# Design review of a minibinder against phenolic acid decarboxylase

The target was phenolic acid decarboxylase from Arsenophonus.

Target sequence: MNNFEKHDLTNLVGKHLIYTYENGWQHEIYIKNDSILDYLVCSGSASNRCVKDQSAYIVQIGQNIYKASWTEPTGTSISVILNLRILLLHCNAFFPRWVMDDPQKTACFQNNHINEMEAYRAAGPTYPIEIMDQVATITAADDCCLNNDSVISDATNELTK

Starting binder sequence: SMTEQEFQQKLAKIAFGMWFEQMMAGSAAAGGATREERRRRMQEAEEKAQRQMREVREAYENQ

This is the structural model for those sequences.
Amino acid sequence: MNNFEKHDLTNLVGKHLIYTYENGWQHEIYIKNDSILDYLVCSGSASNRCVKDQSAYIVQIGQNIYKASWTEPTGTSISVILNLRILLLHCNAFFPRWVMDDPQKTACFQNNHINEMEAYRAAGPTYPIEIMDQVATITAADDCCLNNDSVISDATNELTK
Amino acid sequence: SMTEQEFQQKLAKIAFGMWFEQMMAGSAAAGGATREERRRRMQEAEEKAQRQMREVREAYENQ
Repeated sequence: MNNFEKHDLTNLVGKHLIYTYENGWQHEIYIKNDSILDYLVCSGSASNRCVKDQSAYIVQIGQNIYKASWTEPTGTSISVILNLRILLLHCNAFFPRWVMDDPQKTACFQNNHINEMEAYRAAGPTYPIEIMDQVATITAADDCCLNNDSVISDATNELTK
Repeated sequence: SMTEQEFQQKLAKIAFGMWFEQMMAGSAAAGGATREERRRRMQEAEEKAQRQMREVREAYENQ
């Protein structure tokens, strides 16, 4: 059994991770501190979706294996397992039906559209929920220090259009 | 008329829609879909996105 402390995030915070799914699509996640993360979807192409300052529940679940969980303003719930021992990421996402019906409505810098996302969530439909379950390889891991607002926003230039 | 920034934003949203559908097709594989079926769904998502992008590009060029 590995010896670890649930709230010891020392080896995770400040990390910038790039991960790649089987189809070659890249995503980025930056663990800004022990409760905040930034992420960028589809960083290897013409991405227009970025989320910054996302509150998340982050815990260590094994030695250098972490779980981060959050709910977007859209009502989408996401949980990722970050296995830094073998450089593997597992993502579980639970999409409300309205997101499945028109995912383009969520394709934005969400921080500027929170009221709009919450309005779609309230209007629904919420059910049936669609579950995504995917494994990705962590293809880059860099230490970028804590509370660094330049990590994700510099990755795509798409945030400035 | 559509600005260049609005044009690029529309293209980016279409690309995101394609990505989303391709990720969901991969999840169907975890649910028992065959590799051939996954590949077909991913290709269909790409073809749909290409059609949508052509439509947006034509509208931008004809304004």

All structures and outcomes described here were computed rather than measured, and real binding may differ.

## The hydrophobic patch around target F95

Introducing Q9E, K13S, F20M and S27A into the starting binder, the initial reference, sharply lowered its predicted affinity. On the binder's first helix, F20 had rested against target F95, V99, M100 and P103, while S27 had touched target M132 and hydrogen-bonded to the backbone of target D133. Binder Q9 and K13 had only grazed the target. The mutant had no reliable placement, so the missing ring and hydroxyl were only plausible causes.

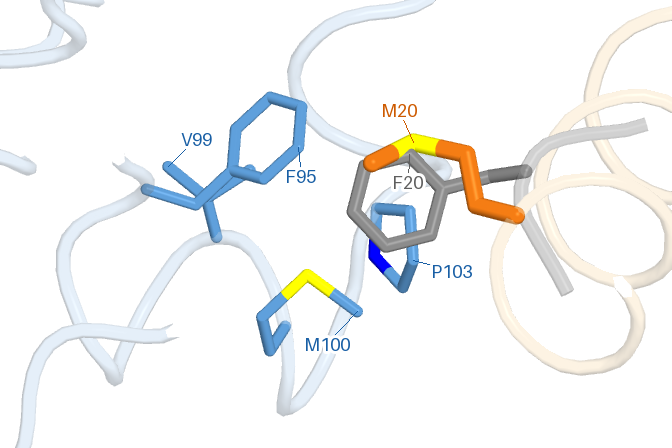
F20M beside target F95, V99, M100 and P103, with the old side chain gray, the new one orange and target residues blue. The close-ups each come from a single predicted structure, whose polar contacts are dashed; the text counts only contacts that most of the models share.

Predicted affinity following K13Y, F20W and M23L turned out much lower. Binder M23 had lain against target Y21 and M132, with a backbone hydrogen bond to target Q134. Positions 20 and 23 stayed hydrophobic, so the bulkier indole or the branched leucine may have been the wrong shape, but the complex was too uncertain to tell.

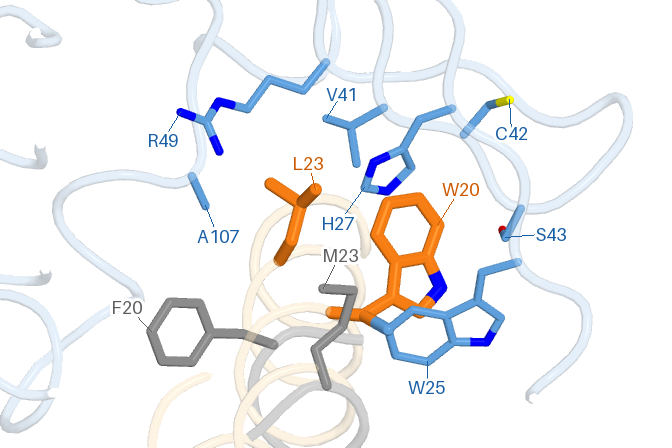
F20W and M23L, shown with target W25, H27, V41 and R49.

Relative to the reference, the mutant with Q5D, F16I, F20R and S27L was predicted to bind far worse. It removed the binder's F16 ring from target V41, R49, P103 and A107, put a charge where F20 had met nonpolar side chains, and gave up the S27 hydroxyl. Any of these could have been costly, and no dependable bound structure emerged to distinguish them.

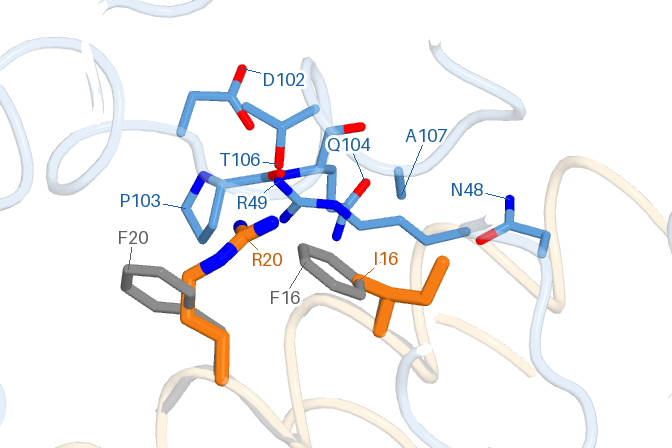
F16I and F20R laid onto the reference pose, near target N48, R49, P103 and A107.

The combination of Q9N, F16Y, W19H and M24I improved predicted binding and became the reference. Binder N9 settled against target L159, where glutamine had only brushed target N48. Binder Y16 kept the phenylalanine's contacts with target V41, R49, P103 and A107 while adding a hydroxyl. The smaller H19 retained target W25 and C42 but lost target H27 and V41, and I24 stayed on target F95, M100 and M132 while leaving target E130. The contacts alone did not explain the gain.

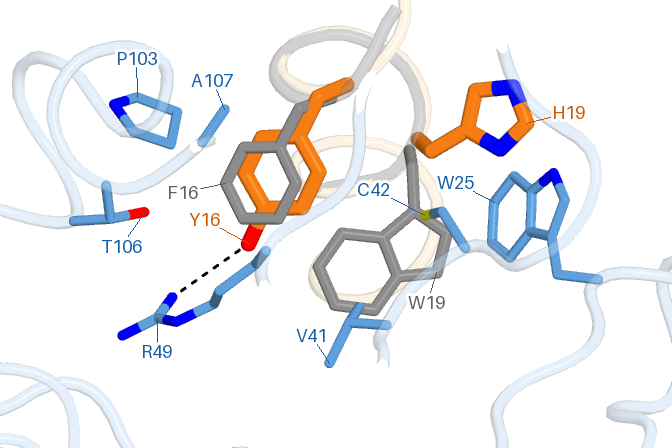
F16Y and W19H among target W25, V41, C42, R49 and P103.

## The target surface from M100 to A107

The binder with E21Y, M42E and Q52E was a stronger predicted hit than the reference, and all three changes were carried forward. Binder E21 had made no lasting contact, whereas Y21 lay on target M100 and P103 and hydrogen-bonded to the M100 backbone. This change also removed a negative charge near target D101 and D102, making it a likely contributor, though it was not tested alone. On the binder's second helix, E52 preserved the hydrogen bond to target Q104, and position 42 stayed out of the interface.

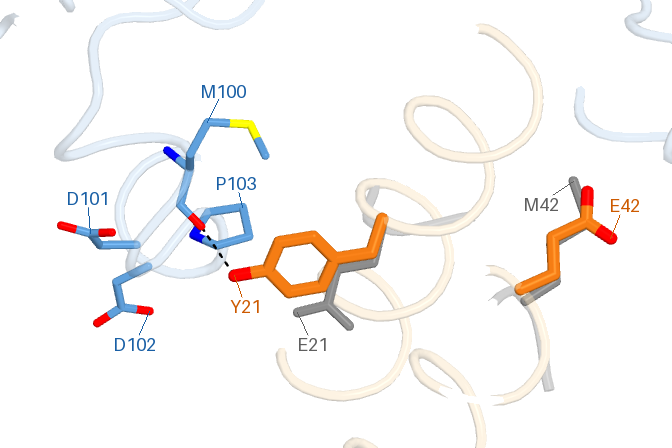
E21Y and M42E, shown with target M100, D101, D102 and P103.

The mutant with I14L, Y16F and I24M was computed to be strongly affinity-lowering. Binder Y16 had contacted target C42, R49, P103 and A107, I24 had covered target F95, M100, E130 and M132, and I14 had just reached target Q104. The new complex could not be placed with confidence. Two changes restored starting residues, hinting that Y16 or I24 had contributed to the earlier gain, although I14L could not be excluded.

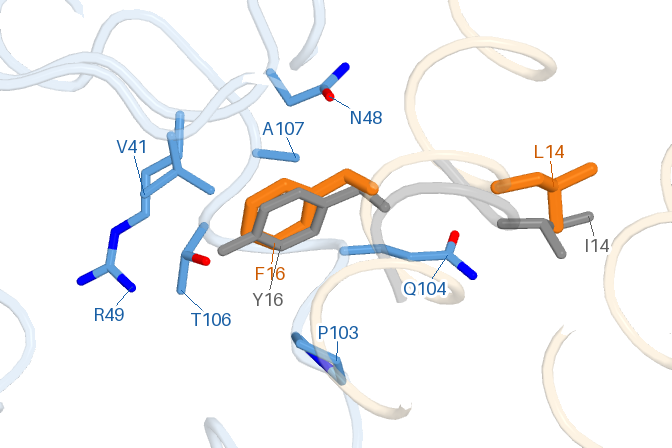
Y16F and I14L near target V41, R49, P103, Q104 and A107.

## The interface edges near target I131 and N48

Introducing G26A, G31R and R41K raised the binder's predicted affinity, and this mutant became the reference. Binder A26 only skimmed target Q134, R31 just reached target I131, and K41 made no sustained contact. Replacing glycines may have stiffened the first helix, since alanine and arginine both favor helical structure. Elsewhere, binder K13 gained target A107 and Y16 gained target V41. Binder H19 traded its contact with target C42 for a hydrogen bond to target H27, while M23 lost its backbone bond to target Q134.

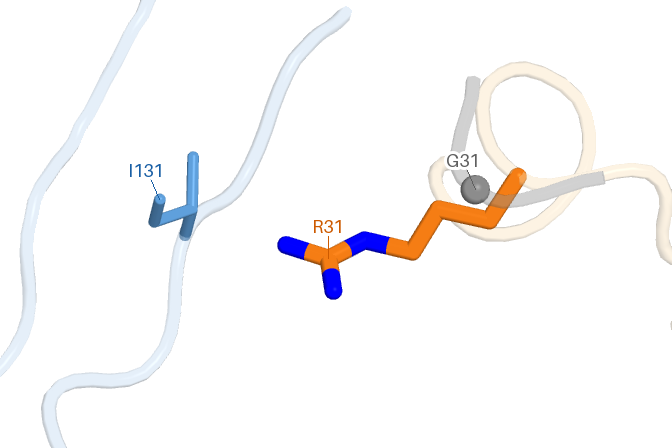
G31R beside target I131.

After A12E, Y21Q and R31A, modelled affinity came out lower. Binder Q21 still hydrogen-bonded to the backbone of target M100, but lacked the tyrosine's bond to the target D101 backbone and its packing against M100 and P103. Binder A31 lost the light touch on target I131. Binder E12 gained target A46 and a backbone hydrogen bond to target N48, apparently too little to compensate.

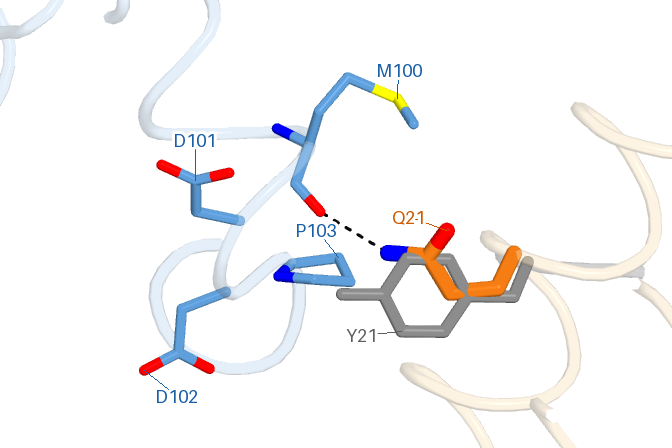
Y21Q beside target M100, D101, D102 and P103.

Compared with the reference, a mutant carrying Q5H, A12H, G17M and M18G was expected to bind far worse. Binder H12 reached target A46 and hydrogen-bonded to target N157, and M17 pressed against target P103 and Q104. However, binder K13 left target A107, and the hydrogen bonds from binder Y21 to target D101 and binder E52 to target Q104 disappeared. A side chain at position 17 may have crowded this surface, while glycine at 18 may have loosened the helix.

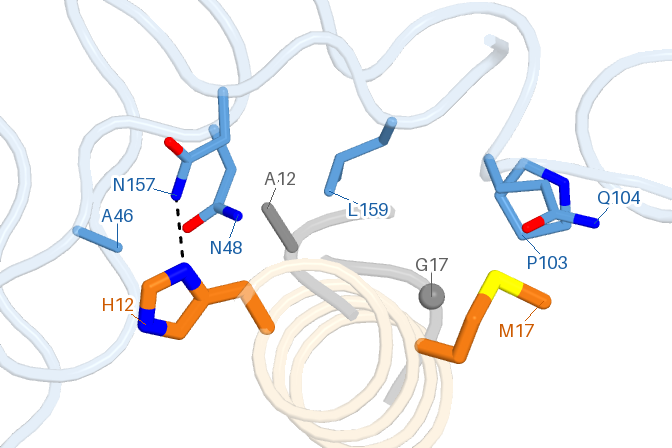
A12H and G17M with target A46, N48, P103, Q104 and N157.

## The surface between target V41 and P103

Together, Q5E, Y16Q and I24Y greatly weakened predicted binding. The binder shifted, and Q16 kept target N48 and A107 but lost target V41, R49 and P103. Binder Y24 hydrogen-bonded to target E130 but left target F95 and M132, and E5 sat near the like charge of target E158. Binder K13, Y21 and S27 also lost interactions. Trading nonpolar coverage for polar groups appeared to suit this surface poorly.

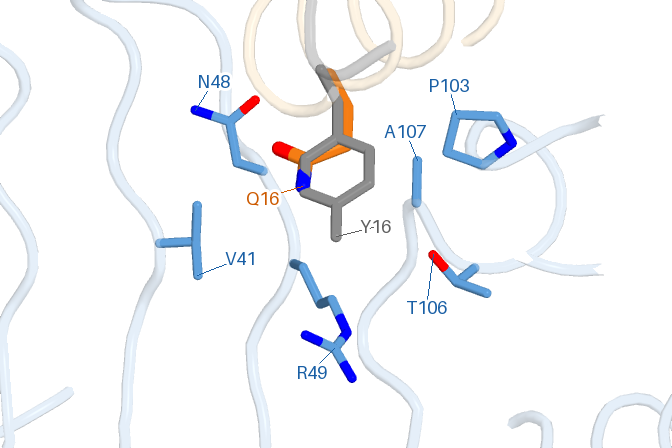
Y16Q among target V41, N48, R49, P103 and A107.

With K13L, Y16F and E52Q, the binder was a much weaker predicted hit than the reference. In a shifted pose, binder F16 lost target V41 and R49, L13 held target Q104 but not A107, and Q52 no longer bonded to target Q104. Binder Y21 also lost its bond to the target D101 backbone. Since F16 and Q52 had made their now missing contacts in the starting design, the effect seemed to depend on context. Still, both mutants containing Y16F had fared badly.

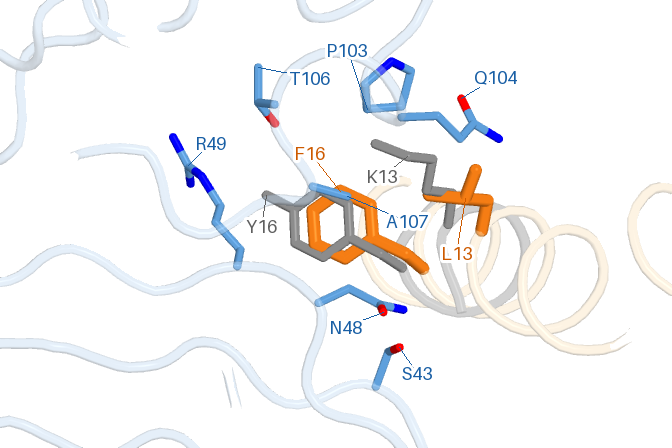
Y16F and K13L near target N48, R49, P103, Q104 and A107.

The mutant combining G17E, F20Q, M23A and R31H was modelled as severely affinity-lowering. The binder adopted a different pose, with E17 hydrogen-bonded to target Y127, Q20 to the backbone of target G75, and A23 against target W70. Removing the large nonpolar side chains of F20 and M23 probably left too little to hold it in the original site.

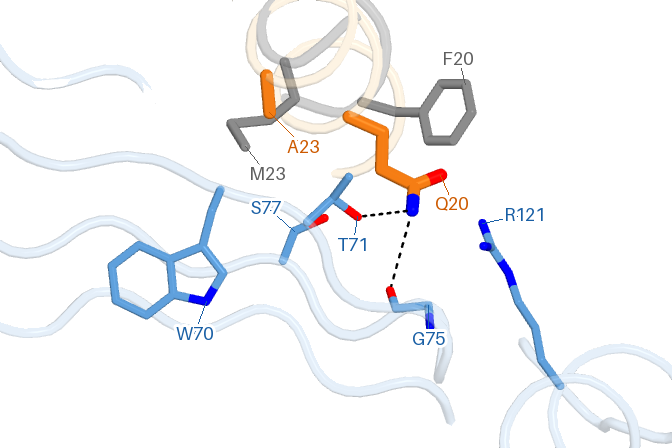
F20Q and M23A near target W70, T71, G75, S77 and R121, with the reference binder laid onto the new pose.

## The target strands around M132 and W25

Introducing Q5E, N9T, I24L and A26K lowered the binder's computed affinity by a wide margin. Binder L24 kept target M100, E130 and M132 but lost target F95, suggesting that isoleucine's branching fitted this spot better. Binder T9 only brushed target L159, K26 made glancing contact with target E22 and Q134, and E5 had no stable partner. Binder M23 regained its backbone bond to target Q134. These modest differences did not fully account for so large a drop.

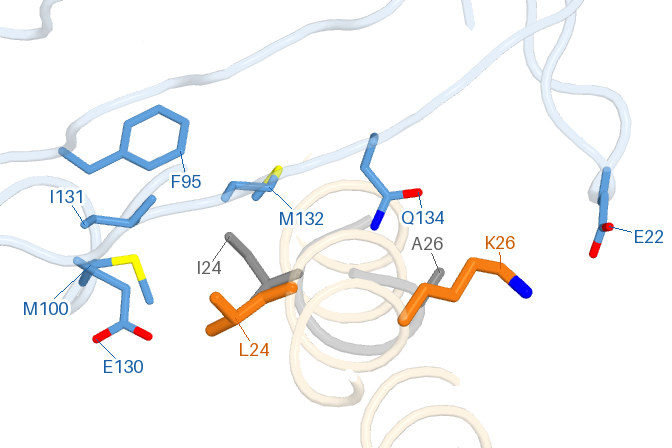
I24L and A26K with target E22, F95, M100, E130, M132 and Q134.

Expected affinity following N9Q, K13S, H19W and F20M turned out lower. Binder M20 held target F95 and P103 but lost target V99 and M100, covering less of the patch than the ring had. Binder W19 spread over target Y21, W25, H27 and M132 without histidine's hydrogen bond to H27. Binder Q9 lost target L159, S13 lost target A107, and Y21 lost its bond to target D101. New hydrogen bonds from binder K10 to target Q104 and binder S27 to target Q134 did not appear to offset this.

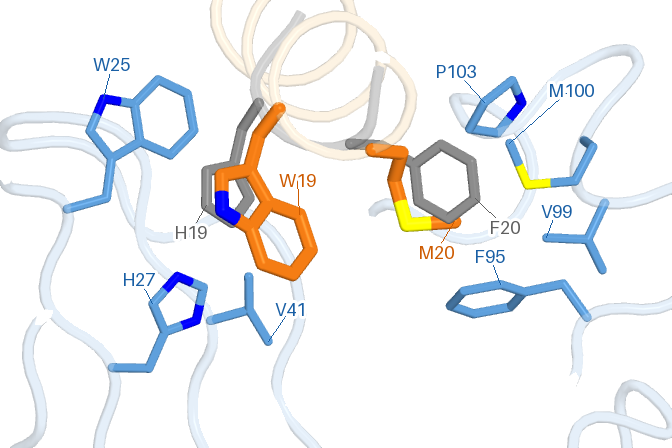
H19W and F20M among target W25, H27, F95, V99, M100 and P103.

Against the reference, the mutant with Y21Q, Q22Y and A26M was predicted to bind far worse. Binder Q21 again kept only the hydrogen bond to the target M100 backbone, Y22 found no steady partner, and K13 lost target A107. In exchange, binder M26 engaged target Q134 and Y16 hydrogen-bonded to target R49. Both mutants containing Y21Q had lost ground, which suggested that the ring mattered as well as the hydrogen bonding.

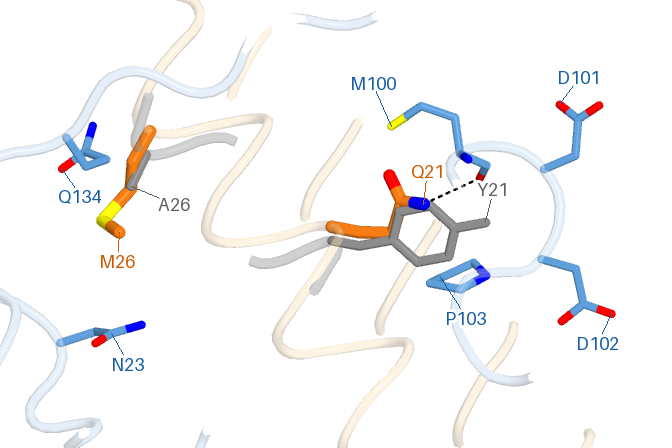
Y21Q and A26M with target N23, M100, D101, P103 and Q134.

## The central face of the binder's first helix

The changes Q8V, Y16S and F20I severely weakened modelled binding. Binder Q8 had been marginal, but Y16 and F20 had together spanned the surface from target V41 and R49, across P103, to F95. Serine and isoleucine probably could not cover that area, although the mutant gave no trustworthy pose to confirm it.

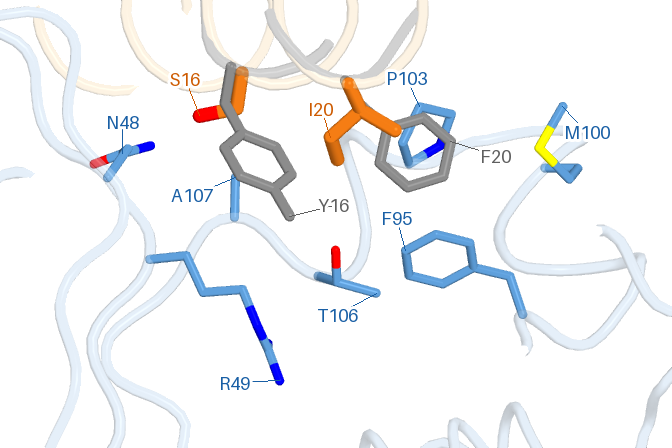
Y16S and F20I laid onto the reference pose, near target R49, F95, M100, P103 and A107.

The binder bearing M18I, Y21K, M23Y and E52L was a far weaker predicted hit than the reference. Lysine removed the binder ring that had lain on target M100 and P103, and a leucine side chain could not hydrogen-bond to target Q104. Tyrosine at 23 may also have been too bulky for the space methionine had occupied among target Y21, M132 and Q134. With the placement unresolved, these remained inferences.

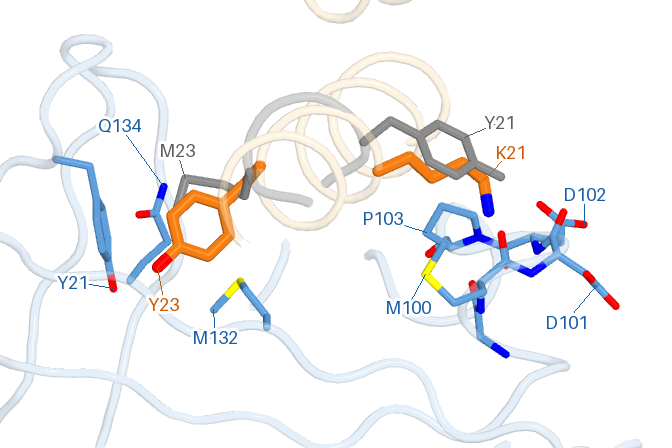
Binder changes M23Y and Y21K laid onto the reference pose, near target Y21, M100, P103, M132 and Q134.

The mutant with N9D, F20Q and E52S was predicted to be strongly affinity-lowering. The binder took a different pose, in which Q20 hydrogen-bonded to target T71, S77, R121 and the G75 backbone, D9 touched target P128, and S52 had no lasting contact. Both mutants containing F20Q had thus placed it by target G75, consistent with phenylalanine anchoring the original pose.

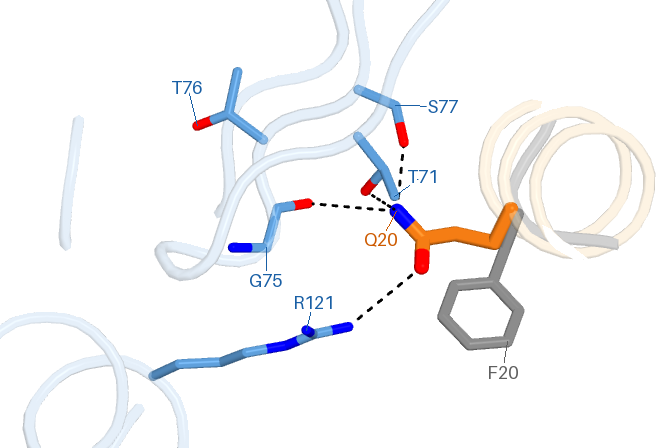
F20Q near target T71, G75, S77 and R121, with the reference binder laid onto the new pose.

## The whole interface

The best design was the reference established by G26A, G31R and R41K, which also carried Q9N, F16Y, W19H, M24I, E21Y, M42E and Q52E. It was predicted to bind far better than the starting design, with a confidently modelled interface.

Final binder sequence: SMTEQEFQNKLAKIAYGMHFYQMIAASAAARGATREERRRKEQEAEEKAQREMREVREAYENQ

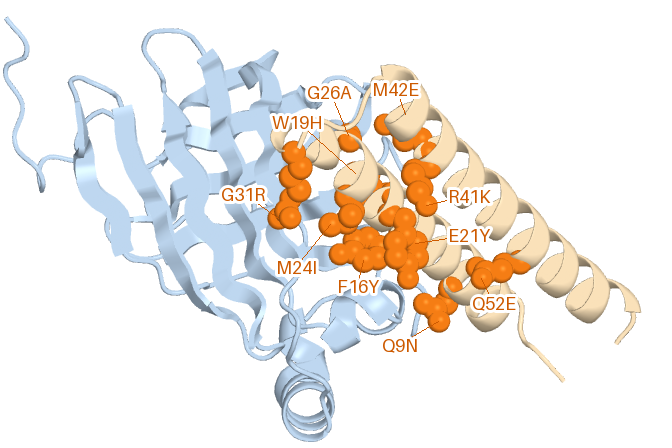
The whole final complex, with the target pale blue, the binder pale orange and side chains that differ from the start as orange spheres.

The predictions favored a helix presenting three aromatic side chains around target P103. These were binder Y16 toward target V41, R49 and A107, F20 on target F95, V99 and M100, and Y21 bonded to the backbone of target M100 and D101. Beside them, the preferred binder residues were a flexible M23 and a branched I24 over target M132.

Around that core, the predictions favored polar binder residues: N9 against target L159, K13 along target Q104 and A107, H19 bonded to target H27, S27 to the target D133 backbone, and E52 to target Q104. Helix-forming residues at binder positions 26 and 31 also accompanied a gain.

The predictions disfavored every mutant that replaced binder F20, and every one that replaced Y16, Y21 or I24 once those were in place. Larger side chains at binder G17 also appeared only in much poorer mutants, and new peripheral hydrogen bonds did not rescue lost core packing. Because every mutant combined several changes, these preferences were inferred from recurring patterns and contacts, and none was established for a single residue alone.